# Shaping a minibinder against a winged helix-turn-helix regulator

The surface covered by this binder was a patch of alanine-rich helices and neighboring loops, mixing nonpolar side chains with polar and charged ones. It belonged to a winged helix-turn-helix transcriptional regulator from Ideonella dechloratans, and the binder was a 70-residue protein with four helices.

Target sequence: MPASPSPIDPDELGAALGELRGLLGRLQRRLRSQSELRQFNTAQVAVFHHLIRHEDATVAELAQVEHMRPQSMGAVVASLQALGLVQGRPDPGDGRKVLLSLTAAGRRAVHDSRASRDDWLLAAVSRLCSPQEQALLVQAVPLLARLADAED

Starting binder sequence: SPFSRALELLTRLMRNPDDADDARELRSLLKSGDPEVAELRGEIEAAPASGILDPESRRKAERVLEIADS

Predicted structure:
């Protein structure tokens, strides 16, 4: 039964957070290799993630979020439309705008990718981590979510 | 899975449409009767009507549809 926790040395915390940043990048690359979306480039994957989270978007909105020129994002979207993964419809509020969304096939591709990735991660954690370490990972999730959702 | 393989082959064929081995495998998957592959085919067939396609992307969509029908 431990006493009250002592404050962590700021230098030690800083070093650990630096290592964490590097490890998050390595883990993300490892998880991506387990994904059924691995054949898609970064911009294509970003479109999938945006449309699953936000339901629909225009090319202009996607380009702004991804810091790309609209012409370049238009080409990315057109490639996904040609594969039957993204569809467009007129914006009811402005008939000149096209609202993009995932098709059923597009949603399945994202779902299958997440399932394969999650299956690998669960198996790896079950094999490599003790029950106490697993409990620690579960407790860390809301902390990481808070950081990921932080506003400036 | 047959869906994931079909999607991979489609993506490769959009970049290199002359790959006879990939085209043959895709046709086999499309004829297999797999319901998820059939769903993907239906969405590709609907793609020319979805808007925002430019001429190059329309040509790519048409080529993908030709492969899907062959």
């Amino acid at each position: 039964m431990p006493a009250s926790p002592s404050p962590i040395d700021p230098d030690e915390l800083g070093a650990a957070l630096g290592e964490l940043r590097g490890l998050l990048g390595r883990l993300q690359r490892r998880l991506r290799s387990q994904s059924e979306l691995r054949q898609f480039n970064t911009a294509q994957v970003a479109v999938f993630h945006h449309l699953i989270r936000h339901e629909d978007a225009t090319v202009a909105e996607l380009a702004q979020v991804e810091h790309m020129r609209p012409q370049s994002m238009g080409a990315v979207v057109a490639s996904l439309q040609a594969l039957g993964l993204v569809q467009g419809r007129p914006d009811p509020g402005d008939g000149r705008k096209v609202l993009l969304s995932l098709t059923a096939a597009g949603r399945r591709a994202v779902h299958d990718s997440r399932a394969s990735r999650d299956d690998w991660l669960l198996a790896a954690v079950s094999r490599l981590c003790s029950p106490q370490e697993q409990a620690l990972l579960v407790q860390a999730v809301p902390l990481l979510a808070r950081l990921a959702d932080a506003e400036d | 899975s047959p869906f994931s393989r079909a999607l991979e082959l489609l993506t490769r064929l959009m970049r290199n449409p002359d790959d006879a081995d990939d085209a043959r495998e895709l046709r086999s998957l499309l004829k297999s009767g797999d319901p998820e592959v059939a769903e993907l085919r239906g969405e590709i067939e609907a793609a020319p009507a979805s808007g925002i396609l430019d001429p190059e992307s329309r040509r790519k969509a048409e080529r993908v549809l030709e492969i899907a029908d062959s």

All structures and binding effects described here were predicted by computer, and none was measured at the bench.

At the start, the binder's helix 1 lay across target residues including F40, L85 and A109. Helix 3 reached from target R108 to L83, while the following loop and helix 4 met target A78, Q81 and A82. Each candidate was made from the best design so far and compared with it, and its replacements were carried forward only if it ranked better.

## Helix 3 and its flanking contacts

The first candidate, E43->I, ranked far worse. In helix 3, the binder's E43 had rested against target G84 and T103, and with isoleucine there no reliable binding pose emerged. A flexible, polar side chain probably suited this target loop better than a stiff, branched hydrocarbon.

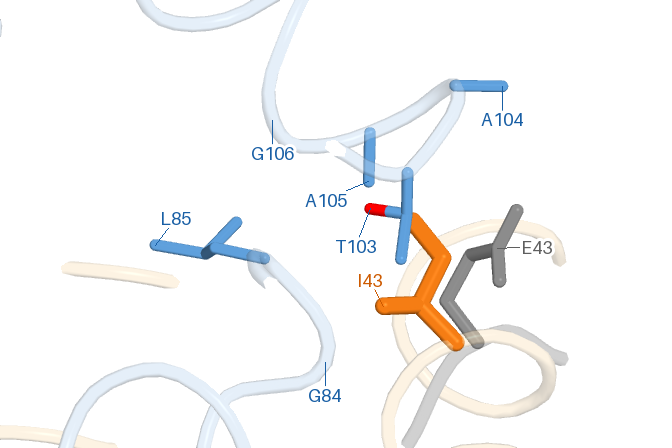
E43->I is overlaid on the earlier pose, with the old side chain in gray, the new one in orange, and target residues including G84 and T103 in blue. In every panel, a dashed line is a polar contact in that particular model; the text follows the consensus of the predictions, so the two can differ.

L7->M/E39->A/L53->F was predicted to be severely damaging. Binder L7 had nestled against target F40 and L85, E39 had formed a salt bridge with target R108, and L53 had touched target A78 and Q81. With all these sites altered, the binder could not be placed with confidence, and no single replacement could be blamed.

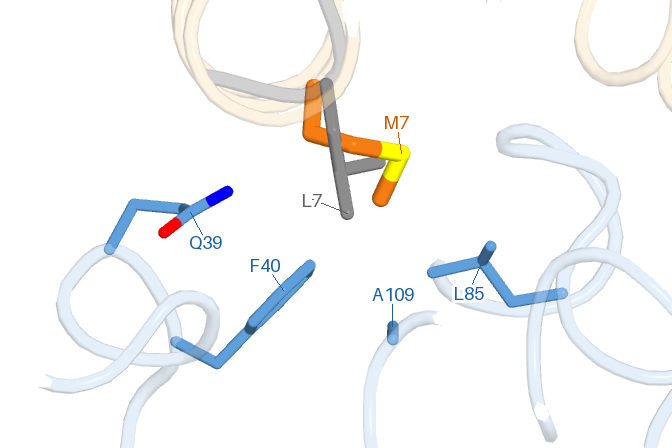
L7->M is shown beside target Q39, F40, L85 and A109.

E36->K/E39->L/L40->N underperformed badly in silico. Binder E36 and E39 had both paired with target R108, while L40 had grazed target L83, L85 and A105. The new pose was uncertain. Removing both acids and putting a lysine near the arginine plausibly turned attraction into repulsion, though the polar asparagine may also have mattered.

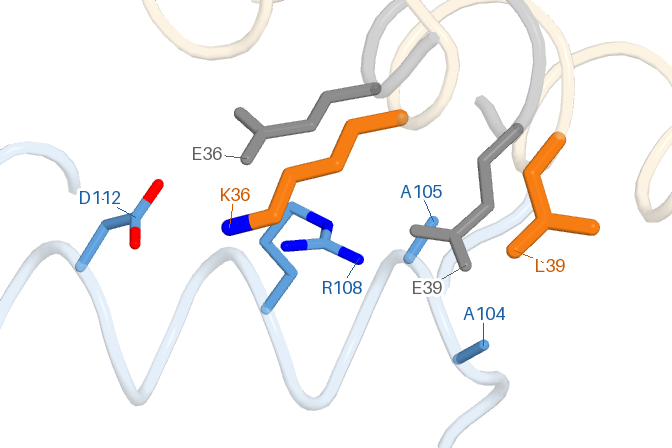
E39->L and E36->K are overlaid on the earlier pose near target A104, A105, R108 and D112.

## The interface edges at helices 1 and 4

L30->F/E36->A/S57->F ranked better and became the best design so far. In helix 4, the small S57 had hardly reached the target, whereas F57 lay against target A78 and S79, where short side chains left room for a ring. Binder A36 still touched target R108, giving up a salt bridge but also removing a negative charge close to target D112. F30 made no lasting target contact. All three were carried forward, their separate contributions unresolved by this candidate.

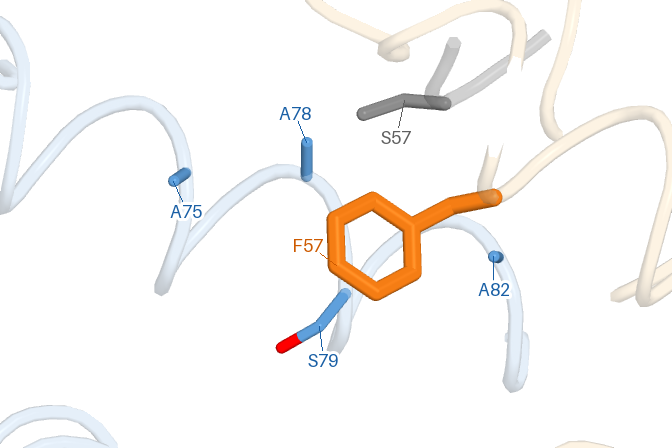
S57->F is shown with target A75, A78, S79 and A82.

With F3->L, the design was predicted to bind worse. The binder's F3 had spanned target A105, R108 and A109, and leucine no longer reached A105. New hydrogen bonds from binder S1 and S4 to target E36 apparently did not make up for the smaller nonpolar surface.

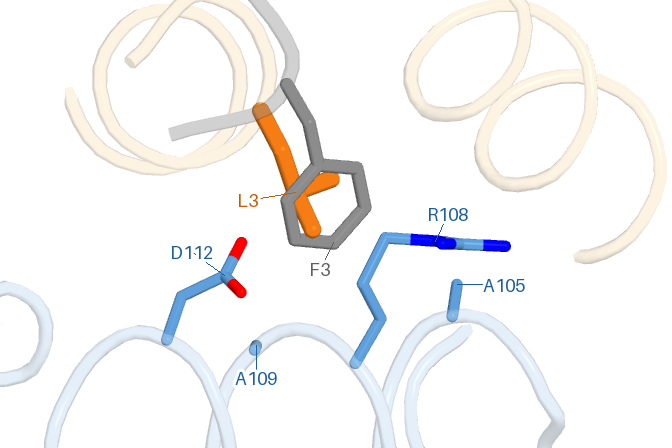
F3->L is shown with target A105, R108, A109 and D112.

E66->R was predicted to be tolerated, ranking about the same, and was not kept. Neither side chain at this helix 4 position engaged the target steadily, which fitted the neutral result.

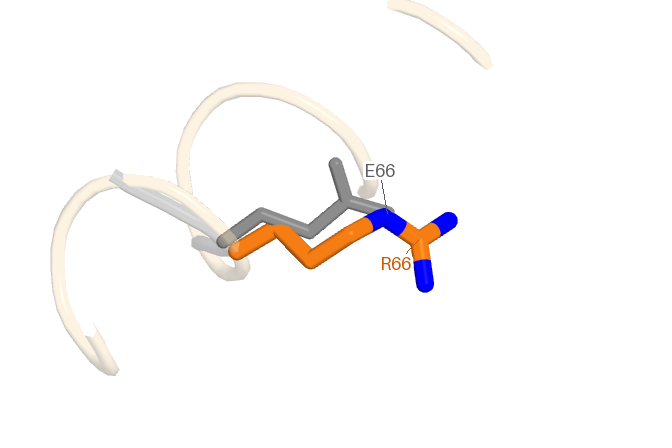
E66->R is shown with no target residue near enough to draw.

L10->A/F57->D/L65->I also ranked about level and was set aside. Aspartate at binder position 57 only brushed target A78 and A82, but binder L53 gained contact with A78. Position 10 stayed marginal to target L83, and position 65 stayed out of the interface. The ring could thus be lost without evident cost in this combination, perhaps because other changes compensated.

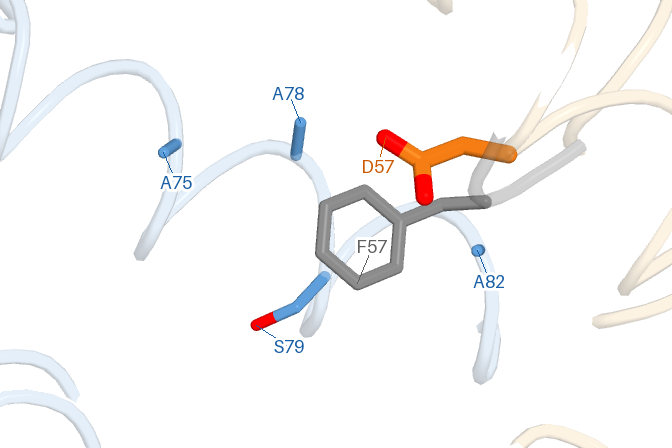
F57->D is shown beside target A75, A78, S79 and A82.

## In and around helix 3

E8->F/E39->W/E43->I ranked far worse. Binder E8 had only skimmed target Q39, but E39 had supplied the remaining salt bridge to target R108, and E43 had covered target G84 and T103. No dependable pose was found. E43->I had done similar damage alone, so little could be learned about the two aromatic residues.

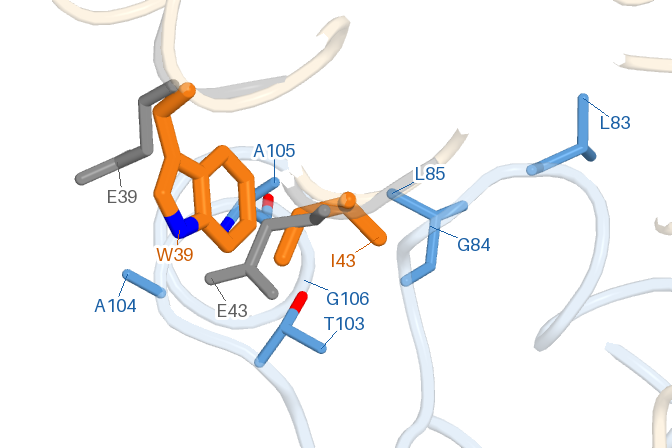
E43->I and E39->W are overlaid on the earlier pose near target G84, T103, A104 and A105.

G42->R/E66->R outperformed the best design so far in silico, and both replacements were kept. Neither position had steady target contacts before or after, so the interface offered no explanation. Since E66->R alone had been neutral, G42->R was the likely source, alone or through the pairing. Glycine favors helices poorly, and arginine may have steadied helix 3.

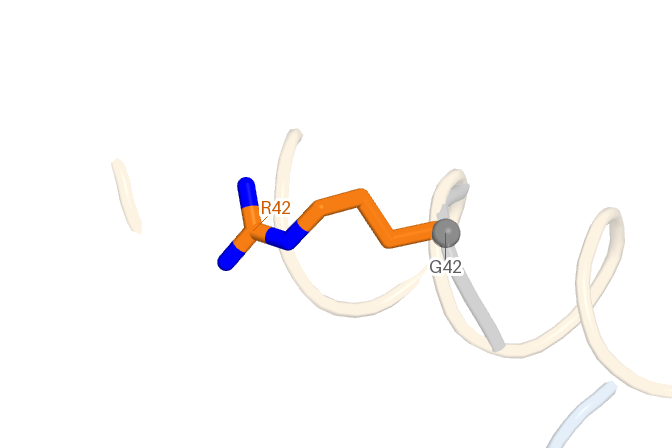
G42->R is shown with no target residue within drawing range.

L7->I/I52->A/F57->N was predicted to bind far worse. Binder I7 kept target F40 but lost L85. In the binder's loop, I52 had reached target V59, Q81 and V98, while alanine barely met the latter two. N57 touched target A82 in place of A78 and S79. Binder M14 gained target A82, but the thinning of several nonpolar contacts probably outweighed that.

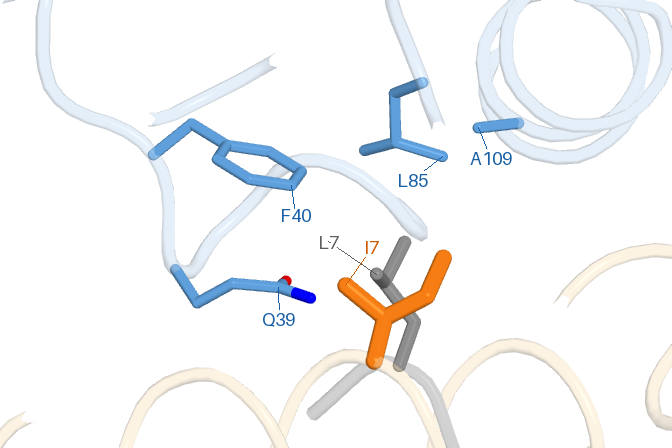
L7->I is shown with target Q39, F40, L85 and A109.

I67->G ranked worse. Neither residue held a contact with the target, so the cause may have lain within the binder, where glycine could have loosened helix 4.

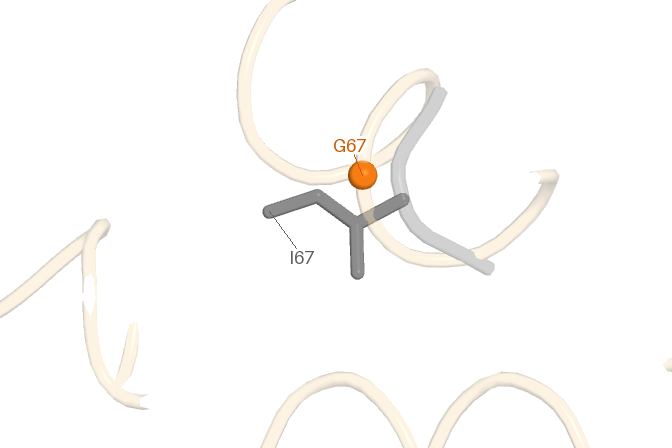
I67->G is shown with no target residue close enough to include.

L10->F/E43->I was predicted to be highly damaging. Binder L10 had lightly touched target L83, and E43 now lay against target A105 as well as G84 and T103. As with every candidate carrying E43->I, the pose became unreliable, which obscured any effect of the phenylalanine.

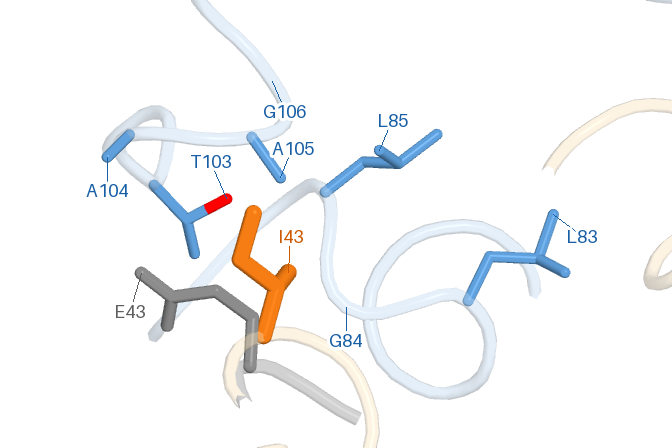
E43->I is overlaid on the earlier pose beside target L83, G84, T103 and A105.

E39->T/I44->G underperformed by a wide margin in silico. Binder T39 still met target A104 but, being short and uncharged, lost the salt bridge to R108. Glycine at binder position 44 gave up most of the contact with target L83 and may also have destabilized helix 3. Either loss could have contributed.

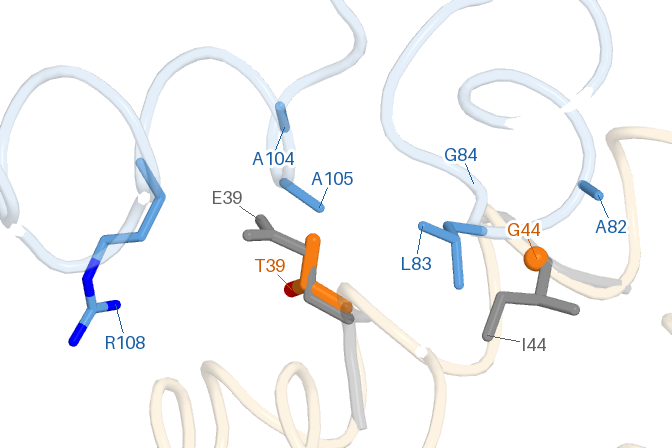
E39->T and I44->G are shown with target residues including L83, G84, A104 and R108.

## The binder's loop and the nonpolar contacts

I52->Y was predicted to bind worse. The binder's isoleucine had fitted among target V59, Q81 and V98, whereas tyrosine made only glancing contact with Q81. Together with the earlier alanine, this suggested that the site preferred a medium-sized aliphatic side chain.

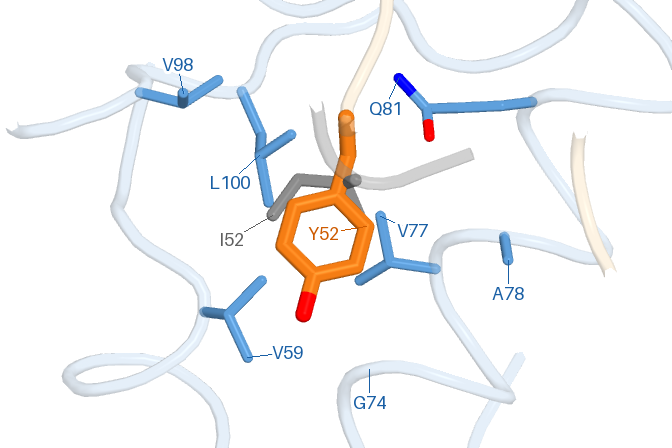
I52->Y is shown among target residues including V59, Q81, V98 and L100.

The candidate L40->I ranked worse. Leucine had sat loosely by target L83, L85 and A105, while isoleucine pressed against A105, and binder M14 gained target A82. These added contacts did not explain the result. Isoleucine branches close to the backbone and may have fitted helix 3 less comfortably.

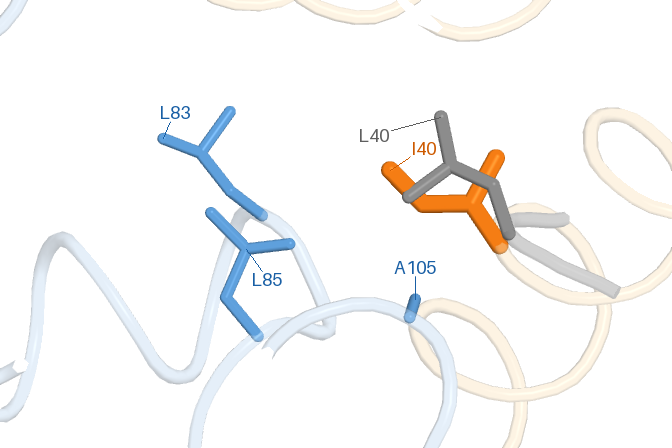
L40->I is shown with target L83, L85 and A105.

For F3->Y/S50->W, the prediction was much worse binding. Binder F3 had covered target A105, R108 and A109, and S50 had hydrogen-bonded to target Q81. No trustworthy pose remained. A hydroxyl on the ring or the bulk of tryptophan could each have upset the fit.

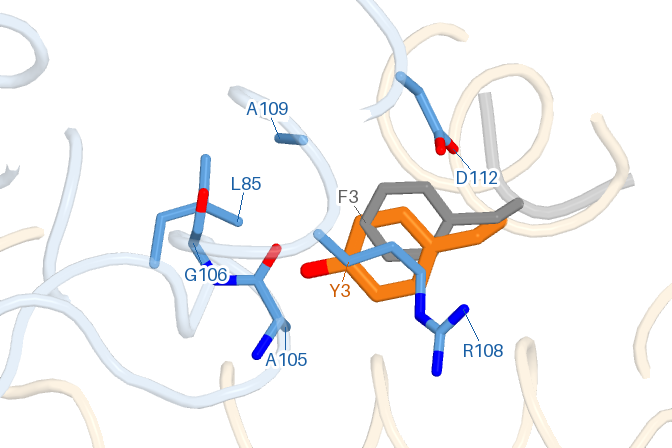
F3->Y is overlaid on the earlier pose near target A105, R108, A109 and D112.

S1->N/L53->I underperformed in silico. Binder L53 had leaned on target Q81 and A82, which isoleucine scarcely reached. Meanwhile, binder N1 gained a hydrogen bond to target D112, binder E8 a salt bridge to target R38, and the backbone of binder I52 a hydrogen bond to target Q81. As with F3->L, new polar contacts seemed not to repay lost packing, although these two replacements were never separated.

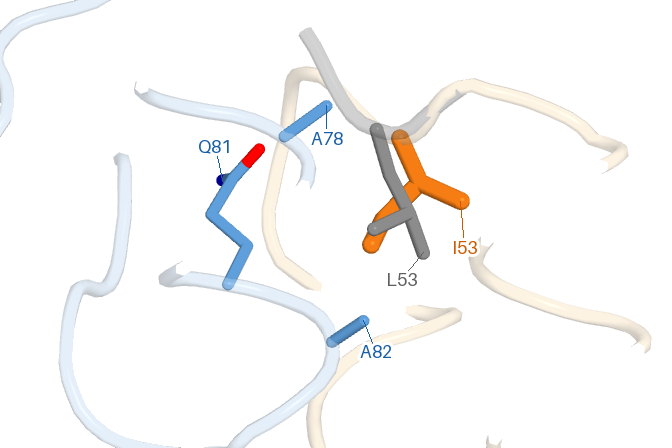
L53->I is shown beside target A78, Q81 and A82.

## The helices on either side of the loop

P48->I was predicted to be advantageous and was carried forward. This position, late in helix 3, had no steady target contact with either residue, but other contacts shifted. Binder I52 traded target Q81 for G88, L53 gained target A78, and M14 gained target A82. Removing a proline, which lacks a backbone hydrogen-bond donor, may have let the helix and adjoining loop settle more favorably.

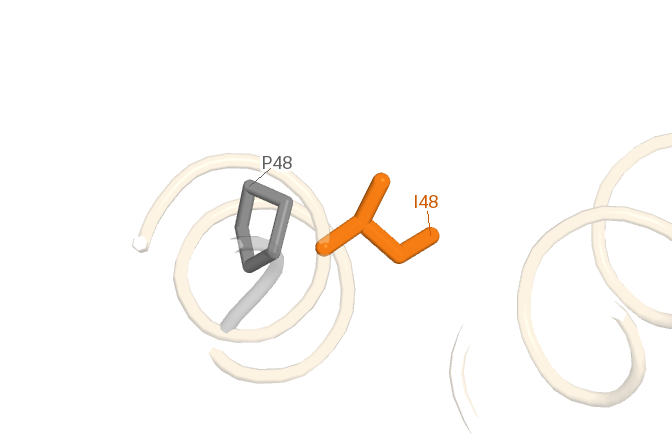
P48->I is shown with no target residue near enough to appear.

F57->S, a return to the starting residue, ranked worse. The ring had covered target A78, S79 and A82, while serine only skimmed the two alanines. Binder I52 also lost target G88 and V98, and binder S4 lost its hydrogen bond to target E36, although E43 gained target A105. This single replacement supported a contribution from F57, possibly in seating the neighboring loop, though the earlier aspartate candidate suggested that its value depended on context.

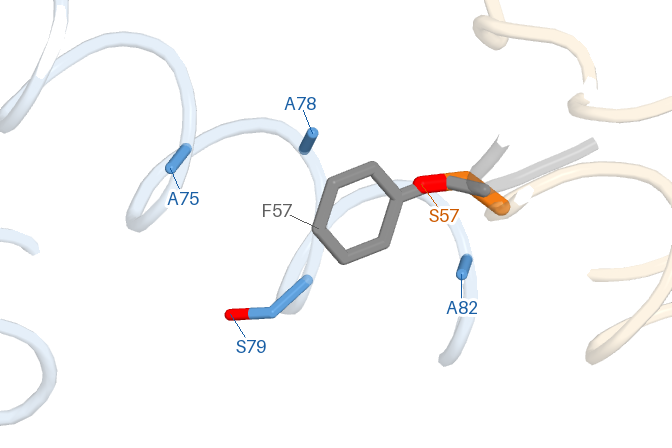
F57->S is shown with target A75, A78, S79 and A82.

## The whole interface

The best design overall was the candidate that introduced P48->I. It carried L30->F/E36->A/G42->R/P48->I/S57->F/E66->R, ranked far better than the starting design, and had a confidently predicted interface.

Final binder sequence: SPFSRALELLTRLMRNPDDADDARELRSLFKSGDPAVAELRREIEAAIASGILDPEFRRKAERVLRIADS

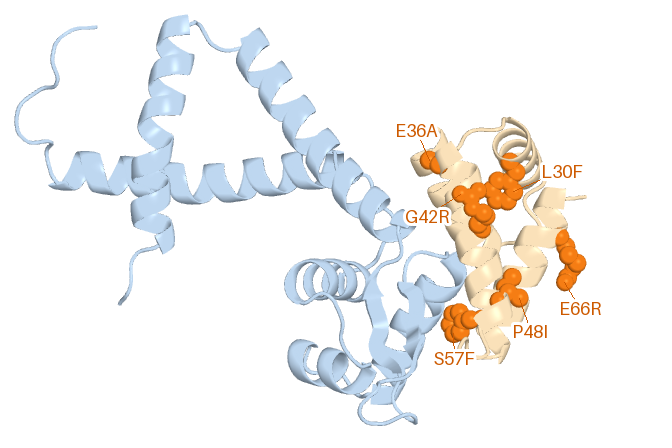
The final complex is shown with the target in pale blue, the binder in pale orange, and side chains that differ from the start as orange spheres.

The predictions favored a binder that covered this surface with well-fitted nonpolar side chains. These were phenylalanine at position 3 over target A105, R108 and A109, leucine at 7 against target F40 and L85, and methionine at 14 and isoleucine at 44 around target L83. Isoleucine at 52 reached target V98, while leucine at 53 and phenylalanine at 57 covered the target helix bearing A78 and A82.

On helix 3, the predictions favored glutamate at 43 against target G84 and T103. They also appeared to favor glutamate at 39 paired with target R108, although that position was never changed alone, whereas the acid at binder position 36 was dispensable in the combination kept. Outside the direct contacts, they favored replacing the glycine at 42 and the proline at 48.

The changes to avoid, by these predictions, were isoleucine at 43 above all, followed by isoleucine at 40, leucine at 3, tyrosine at 52, serine at 57 and new glycines in helices. Candidates that gained hydrogen bonds while losing nonpolar fit were predicted to bind worse.